# Side-chain replacements in an antibody against a Pirellulales domain

A methionine, set in a loop between an aspartate and a glycine, marked one part of the site on the target, a carboxypeptidase regulatory-like domain-containing protein from Pirellulales. The binder was an antibody Fv, its heavy (HC) and light (LC) chains each numbered sequentially. All structures and outcomes were predicted by computation, and none was measured.

Target: MTSRFACCVALLAAIGCGSGTSGPATYPVTGVVTLAGAPVEGAILQFTPASPDLGIAGAQATTRPDGTFDVKIELDMGKTSKQGLPPGEYKVAVTKLELAPGQTTLTKPPQNVLPPQYATTDSSPLTITVKADGENRFDFPLAK

Starting antibody: VH: EVQLVESGGGLVQPGGSLRLSCAASGLTIRDKFMRWVRQAPGKGLEWVSLIIPSGLTVYADSVKGRFIISRHNSKNILYLQMNSLRAEDTAVYFCARDLFGYPLGVWGQGTAVTVSA VL: DIQLTQSPSFLSASVGDRVTITCRASQGFSSWLAWYQQKPGRAPKLLIYAASYLASGVPSRFSGSGSGTVFTLTISSLQPEDFATYYCQQSDISYATFGQGTKLEIK

Structure prediction before any mutation:
């Protein structure tokens, strides 16, 4: 059909032709988490919309060994996911669960080892603004 | 479409063991927060266990030391190994996609476990 | 451990009624509270997340509000399909706590 020819530049290209279809437009979001200058591996970031007008539940990321992350949104309450975030403001919580020294999951639950002010979106000072017209890289140098 | 299907429930004697499976399709469980939740007959919902992307596990006090959550990434299956079973473990067991601090939006239909002599 | 207490535990109402169910937490929490509907023999269905956000595909007669320790679920005009048991749920890093449930029956 000629409509597929007009909408999409090429089906084999990496660029999709879906900005006018379903789901919100999203933009790549990346960054790095450090604590006292050292990268934090396995940290869990939660991105919560500052306003219900964004129409998404939120997003998560987990940091790699070098402390870097990239974000996917969760759609339909986790039934599907999409790279990046819609433009807007987000509150950011950061946690990392570890076993206490000498403990197992059989004796005590894992505990958050990052400063507690970052543990929930209500207590965390971290916010980001995602923009459609720029790089969305957000570094989180956590302080004790 | 995303689906979670539990299996492995059944009748077991107190002190026995049982392994529940949760087969996932439409999502890859390797990098997901996955949880077991149970519901005793006529009772409310009770969380049981969580596994996070790093592989770290969390348990409710009522099952700690007896139950083991795990996953097989290449089979895309979540497990709950239940040991030293007690009558109070009688419940329907659900697996669910947990978005850490967020709602459980994807649930299986559950598998029934009955612990009785 | 966080405790969630729902009130009432049992509610009888008629089609068209407005009903409110309350969930109280034993400690102050953020707005990470969800509401679920469950019909017999079925898995729970998410209605409300983050205290006040309506889940996709849920009718607009459902709404949530609250913060801190007290949260409410409101159904503005009951429909026949709304007769079910309702649960609130809060999470933190180590735990996911559910309220004991509120059974909503037809009067």
């Amino acid at each position: 059909m000629t409509s597929r020819f007009a909408c999409c530049v090429a089906l084999l290209a990496a660029i999709g032709c879906g900005s006018g279809t379903s789901g919100p437009a999203t933009y790549p979001v990346t960054g790095v988490v450090t604590l006292a200058g050292a990268p934090v591996e396995g940290a869990i970031l939660q991105f919560t919309p500052a306003s219900p007008d964004l129409g998404i539940a939120g997003a998560q990321a987990t940091t790699r060994p070098d402390g870097t992350f990239d974000v996917k949104i969760e759609l339909d309450m986790g039934k599907t996911s999409k790279q990046g975030l819609p433009p807007g403001e987000y509150k950011v919580a950061v946690t990392k669960l570890e076993l206490a020294p000498g403990q197992t999951t059989l004796t005590k639950p894992p505990q958050n080892v990052l400063p507690p002010q970052y543990a929930t979106t209500d207590s965390s000072p971290l916010t980001i603004t995602v923009k459609a017209d720029g790089e969305n890289r957000f570094d989180f140098p956590l302080a004790k | 479409e995303v689906q979670l299907v539990e299996s492995g429930g059944g009748l077991v004697q107190p002190g026995g063991s049982l392994r529940l499976s949760c087969a996932a399709s439409g999502l890859t469980i390797r990098d997901k927060f996955m949880r077991w939740v149970r519901q005793a007959p006529g009772k409310g919902l009770e969380w049981v266990s969580l596994i996070i992307p790093s592989g770290l596990t969390v348990y409710a006090d009522s099952v700690k030391g007896r139950f083991i959550i795990s996953r097989h990434n290449s089979k895309n299956i979540l497990y709950l190994q239940m040991n030293s079973l007690r009558a109070e473990d009688t419940a329907v067991y659900f697996c669910a996609r947990d978005l850490f601090g967020y709602p459980l939006g994807v649930w299986g239909q559950g598998t029934a476990v009955t612990v009785s002599a | 451990d966080i405790q969630l207490t729902q009130s009432p535990s049992f509610l009888s109402a008629s089609v068209g009624d407005r009903v409110t169910i309350t969930c109280r937490a034993s400690q102050g929490f953020s707005s990470w509270l969800a509401w679920y509907q469950q019909k017999p023999g079925r898995a729970p269905k998410l209605l409300i997340y983050a205290a006040s956000y309506l889940a996709s595909g849920v009718p607009s007669r459902f709404s949530g509000s609250g913060s801190g320790t007290v949260f409410t679920l409101t159904i503005s005009s009951l429909q026949p399909e709304d007769f079910a048991t309702y649960y609130c749920q809060q999470s933190d890093i180590s735990y996911a706590t559910f309220g004991q449930g509120t059974k909503l029956e037809i009067k």

Each candidate was made from, and compared with, the parent, the best design up to that point.

## HC F33W

Taken alone, HC F33W was predicted to weaken binding. In CDR-H1, F33 had rested against target I44 and Q60; with tryptophan, the antibody could not be placed reliably. The larger ring may have been too bulky.

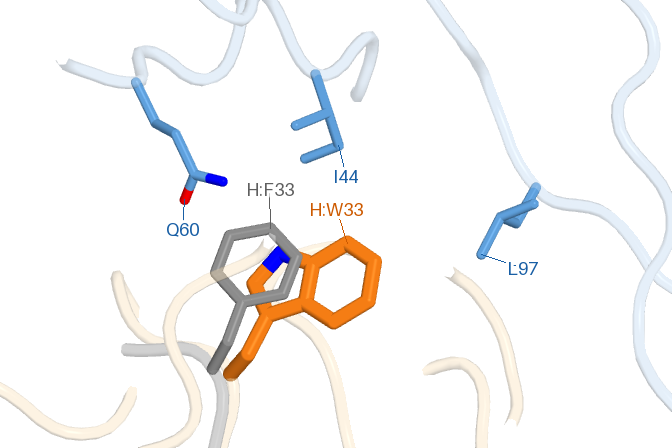
HC F33W near target I44, Q60 and L97, with the old side chain gray, the new one orange and target residues blue. Here and below, any dashes link polar atoms that lie close in one sampled model; the text follows the consensus of the predictions, so the two can differ.

## HC F33Y

What HC F33Y did, in the model, was reduce binding. The pose was again uncertain. Since even an added hydroxyl was disfavored, the space beside target I44 probably suited a plain phenyl ring.

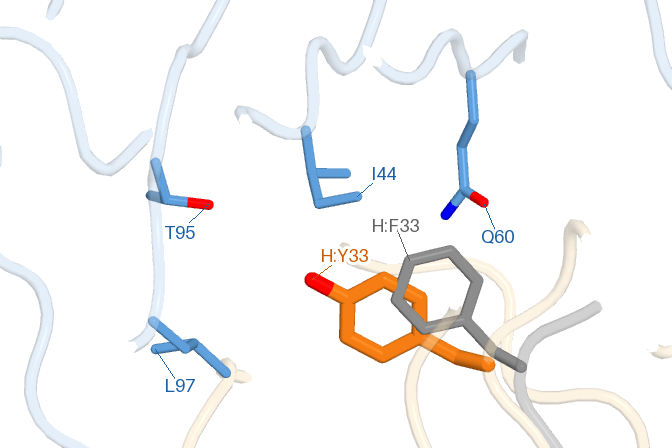
HC F33Y near target I44, Q60, T95 and L97.

## LC I93T + S94A

LC I93T + S94A amounted to a predicted downgrade. In CDR-L3, I93 had contacted target T95, L97 and N112, while S94 hydrogen-bonded to the target P110 backbone. The pair gave up hydrophobic surface and a hydroxyl at those respective positions, but without a dependable pose neither loss could be singled out.

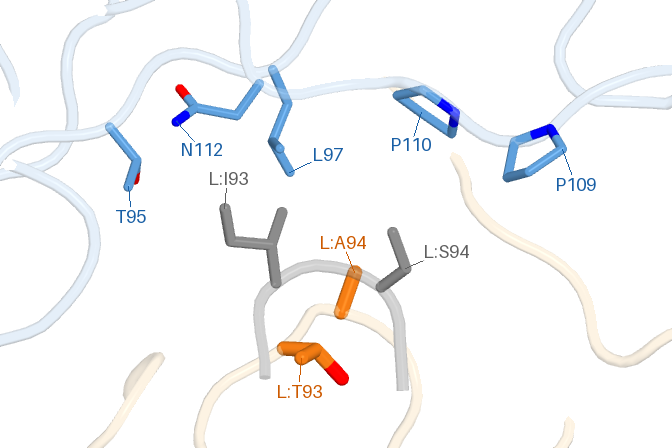
LC I93T + S94A near target T95, L97, P109, P110 and N112.

## HC P53T + F100Y

The HC P53T + F100Y candidate was expected to bind about as tightly as the parent, which was retained. Position 53 in CDR-H2 remained peripheral. In CDR-H3, Y100 kept the phenylalanine's contacts with target I44 and Q46 and added hydrogen bonds to target Q60 and A119. Such bonds may only have repaid the cost of shedding water.

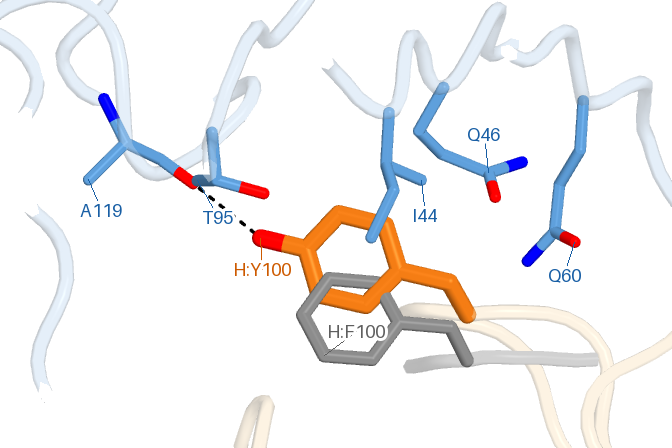
HC F100Y near target I44, Q46, Q60, T95 and A119.

## HC G101F

The modelled effect of HC G101F was to boost binding, and this candidate became the parent. Glycine had grazed target Q46, and the new ring only brushed target Q46, T48 and A57. Its neighbors changed more: HC L99 gained target M77, and HC F100 gained target A57 and G58, although other contacts, including the L99 backbone hydrogen bond to target Q60, disappeared. Replacing a flexible glycine may have settled CDR-H3 differently.

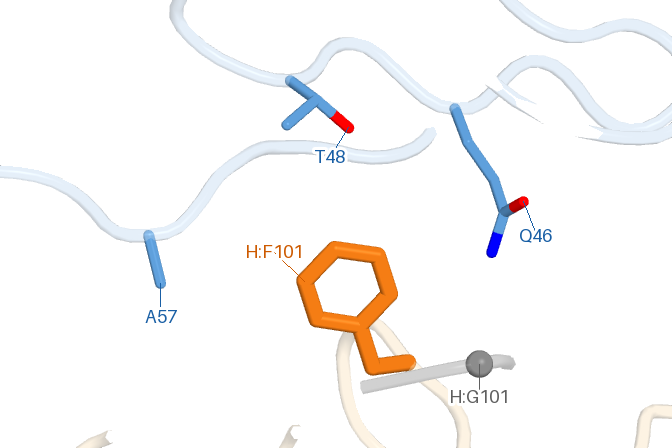
HC G101F near target Q46, T48 and A57.

## HC I52P + LC Y53L

HC I52P + LC Y53L was a large predicted downgrade. HC I52 had lain against target L97, and LC Y53 against target A57; afterward no trustworthy pose emerged. Proline might have distorted CDR-H2, or leucine might have poorly replaced the flat ring in CDR-L2.

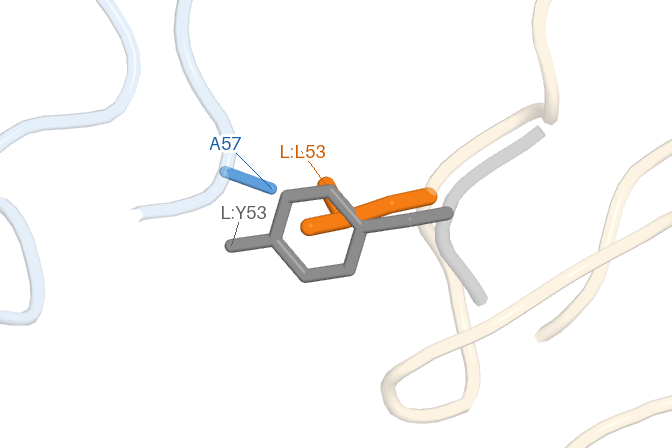
LC Y53L beside target A57.

## HC P53V + Y59L

Together, HC P53V + Y59L were expected to bind less tightly than the parent. V53 made firmer contact with target T62 than proline had. However, Y59 had spanned target T105 and L106, whereas leucine only skimmed L106. The lost aromatic surface plausibly outweighed the gain.

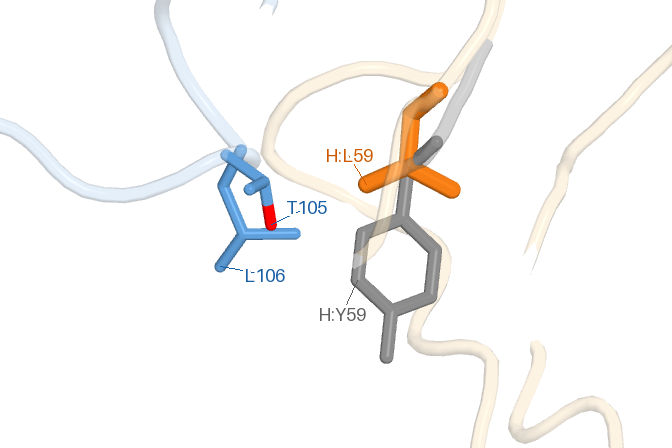
HC Y59L near target T105 and L106.

## HC F101E

What HC F101E did was lower predicted binding. Glutamate contacted target G58 in place of the ring's light touches on target Q46, T48 and A57. A carboxylate was probably ill suited to this largely uncharged patch, with acidic target E74 nearby.

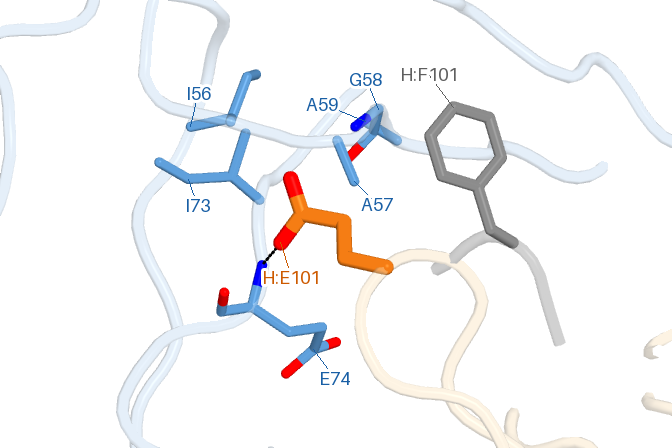
HC F101E near target I56, A57, G58, A59 and E74, with the old binder laid onto the new pose.

## HC L99V + Y102F

HC L99V + Y102F counted as a computed upgrade, and both replacements were carried forward. Position 99 exchanged its contact with target M77 for glancing ones with target E74 and G78. Position 102 lost its hydrogen bond to target Q46 and held no persistent contact. These losses did not explain the improvement.

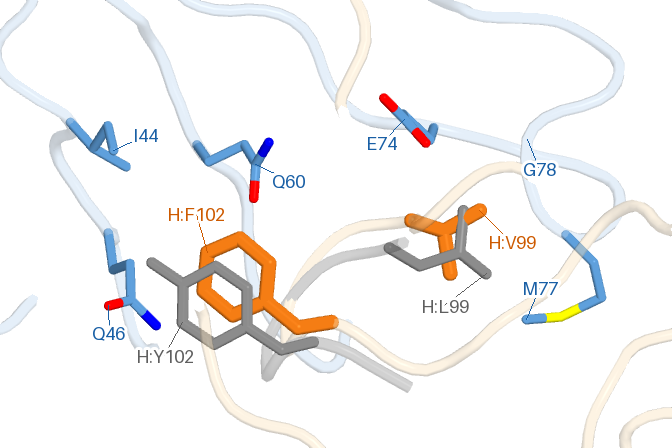
HC L99V + Y102F near target Q46, Q60, E74, M77 and G78.

## HC V99G + F100P

The HC V99G + F100P candidate was predicted to bind far less tightly than the parent. G99 lost the valine's faint contacts, yet P100 lay against target Q46 and Q60, where phenylalanine had only grazed Q60. Contacts thus offered little explanation; adjacent glycine and proline may have altered the loop's preferred shape.

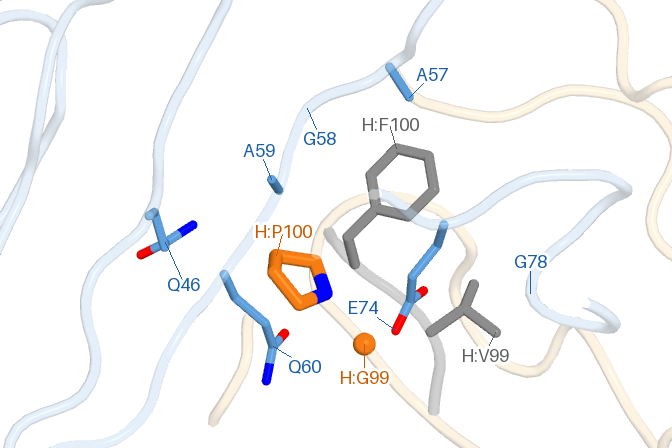
HC V99G + F100P near target Q46, Q60, E74 and G78.

## HC D31A + F102H

In the model, HC D31A + F102H reduced binding. Alanine in CDR-H1 lost a marginal contact with target K72, and possibly some charge attraction. Neither phenylalanine nor histidine at 102 touched the target consistently, so the cause remained unclear.

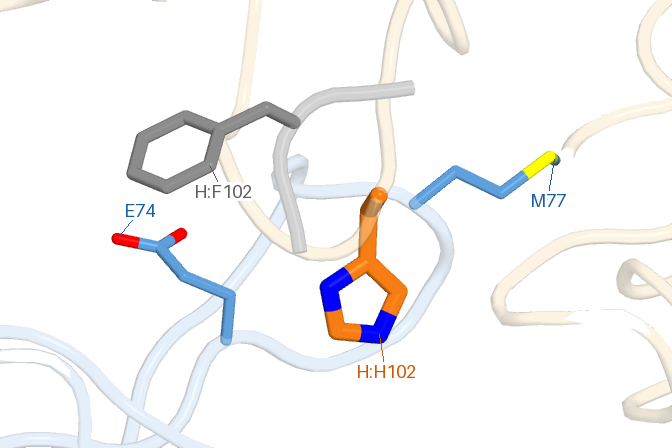
HC F102H near target E74 and M77, with the old binder laid onto the new pose.

## HC V58S + LC Y49L

HC V58S + LC Y49L represented a predicted downgrade. Serine in CDR-H2 kept little of the valine's contact with target P110, while leucine at framework position 49 still met target A57. New contacts elsewhere, including an LC Y53 hydrogen bond to the target G55 backbone, did not compensate. Poorer nonpolar cover of P110 was one possible cause.

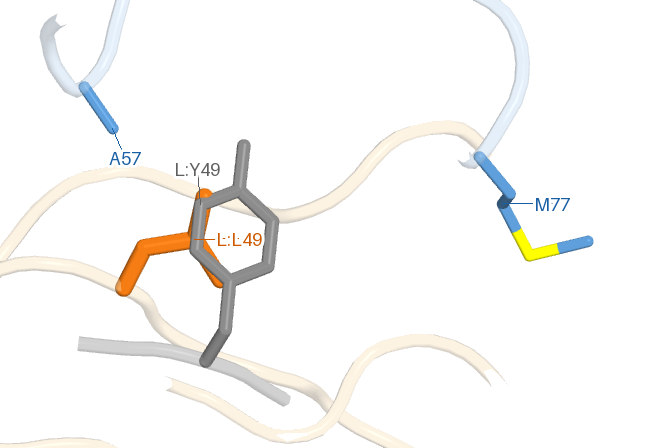
LC Y49L near target A57 and M77.

## HC V99G + LC S94I

Together, HC V99G + LC S94I were expected to bind more tightly, and the candidate became the parent. G99 again made no lasting contact. LC S94 had by now been only grazing target L97, and isoleucine settled against it. This hydrophobic pairing was a plausible source of the gain, though it was not isolated. Glycine at HC 99 was evidently tolerable with F100 beside it.

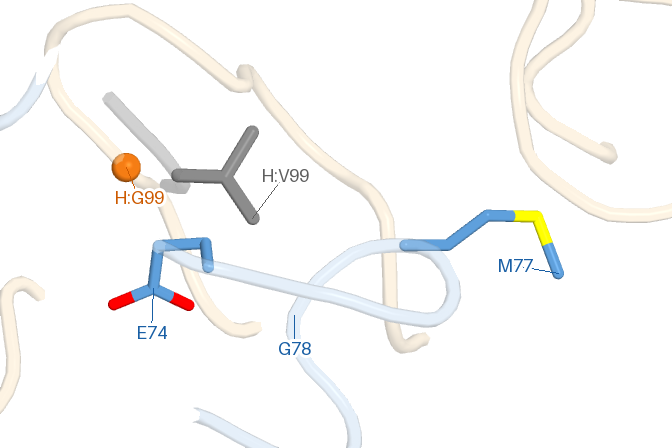
HC V99G near target E74, M77 and G78.

## HC F100P + LC I93V

The computed effect of HC F100P + LC I93V was a sharp fall in binding. Proline kept target Q60 but lost Q46, and the shorter valine loosened the contact with target I44. Both candidates containing P100 had fared very poorly, which implicated proline, although each carried a second replacement.

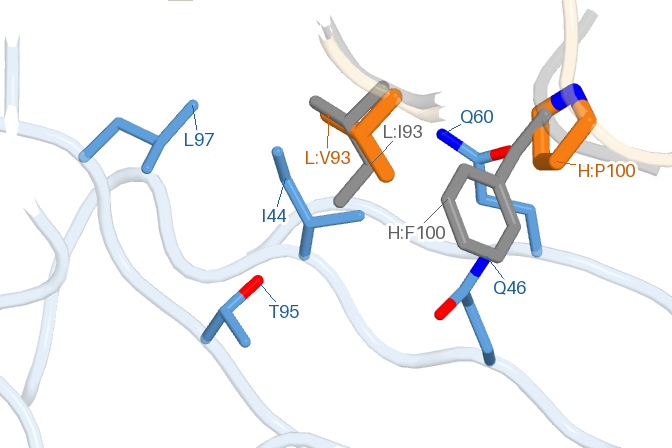
HC F100P + LC I93V near target I44, Q46, Q60, T95 and L97.

## What the target wanted

The best design carried HC L99G + G101F + Y102F and LC S94I. Its predicted binding was far better than that of the starting antibody, with moderate confidence in the interface.

Final antibody: VH: EVQLVESGGGLVQPGGSLRLSCAASGLTIRDKFMRWVRQAPGKGLEWVSLIIPSGLTVYADSVKGRFIISRHNSKNILYLQMNSLRAEDTAVYFCARDGFFFPLGVWGQGTAVTVSA VL: DIQLTQSPSFLSASVGDRVTITCRASQGFSSWLAWYQQKPGRAPKLLIYAASYLASGVPSRFSGSGSGTVFTLTISSLQPEDFATYYCQQSDIIYATFGQGTKLEIK

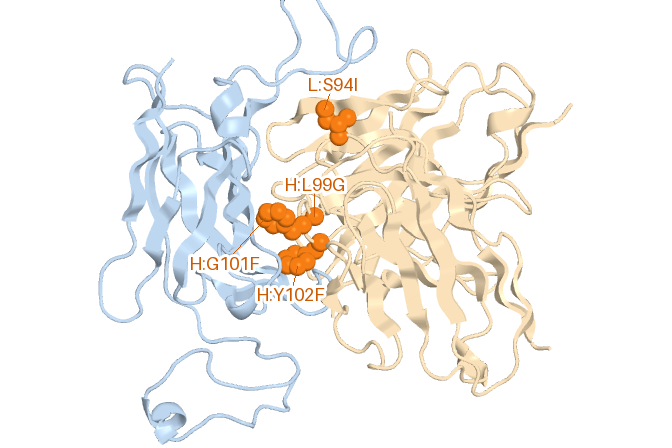
The final complex, with the target pale blue, the binder pale orange and side chains differing from the start as orange spheres.

The predictions favored a mostly nonpolar binding surface. Phenylalanines at HC 100 and 101 covered the target strands around Q46 and Q60, and HC F102 finally met target E74. HC F33 and LC I93 shared target I44, while LC I94 and HC L56 met target L97. HC V58 and Y59 covered target P110, T105 and L106. Among positions never varied, HC R97 formed a salt bridge with target E74, and LC L46 and A55 flanked target M77. HC 99 needed no side chain.

The predictions argued against enlarging HC F33 or placing an acid at HC 101. Less certainly, since the replacements came in pairs, they disfavored proline at HC 52 or 100, smaller side chains at HC 58 or LC 93, and leucine in place of the interface tyrosines.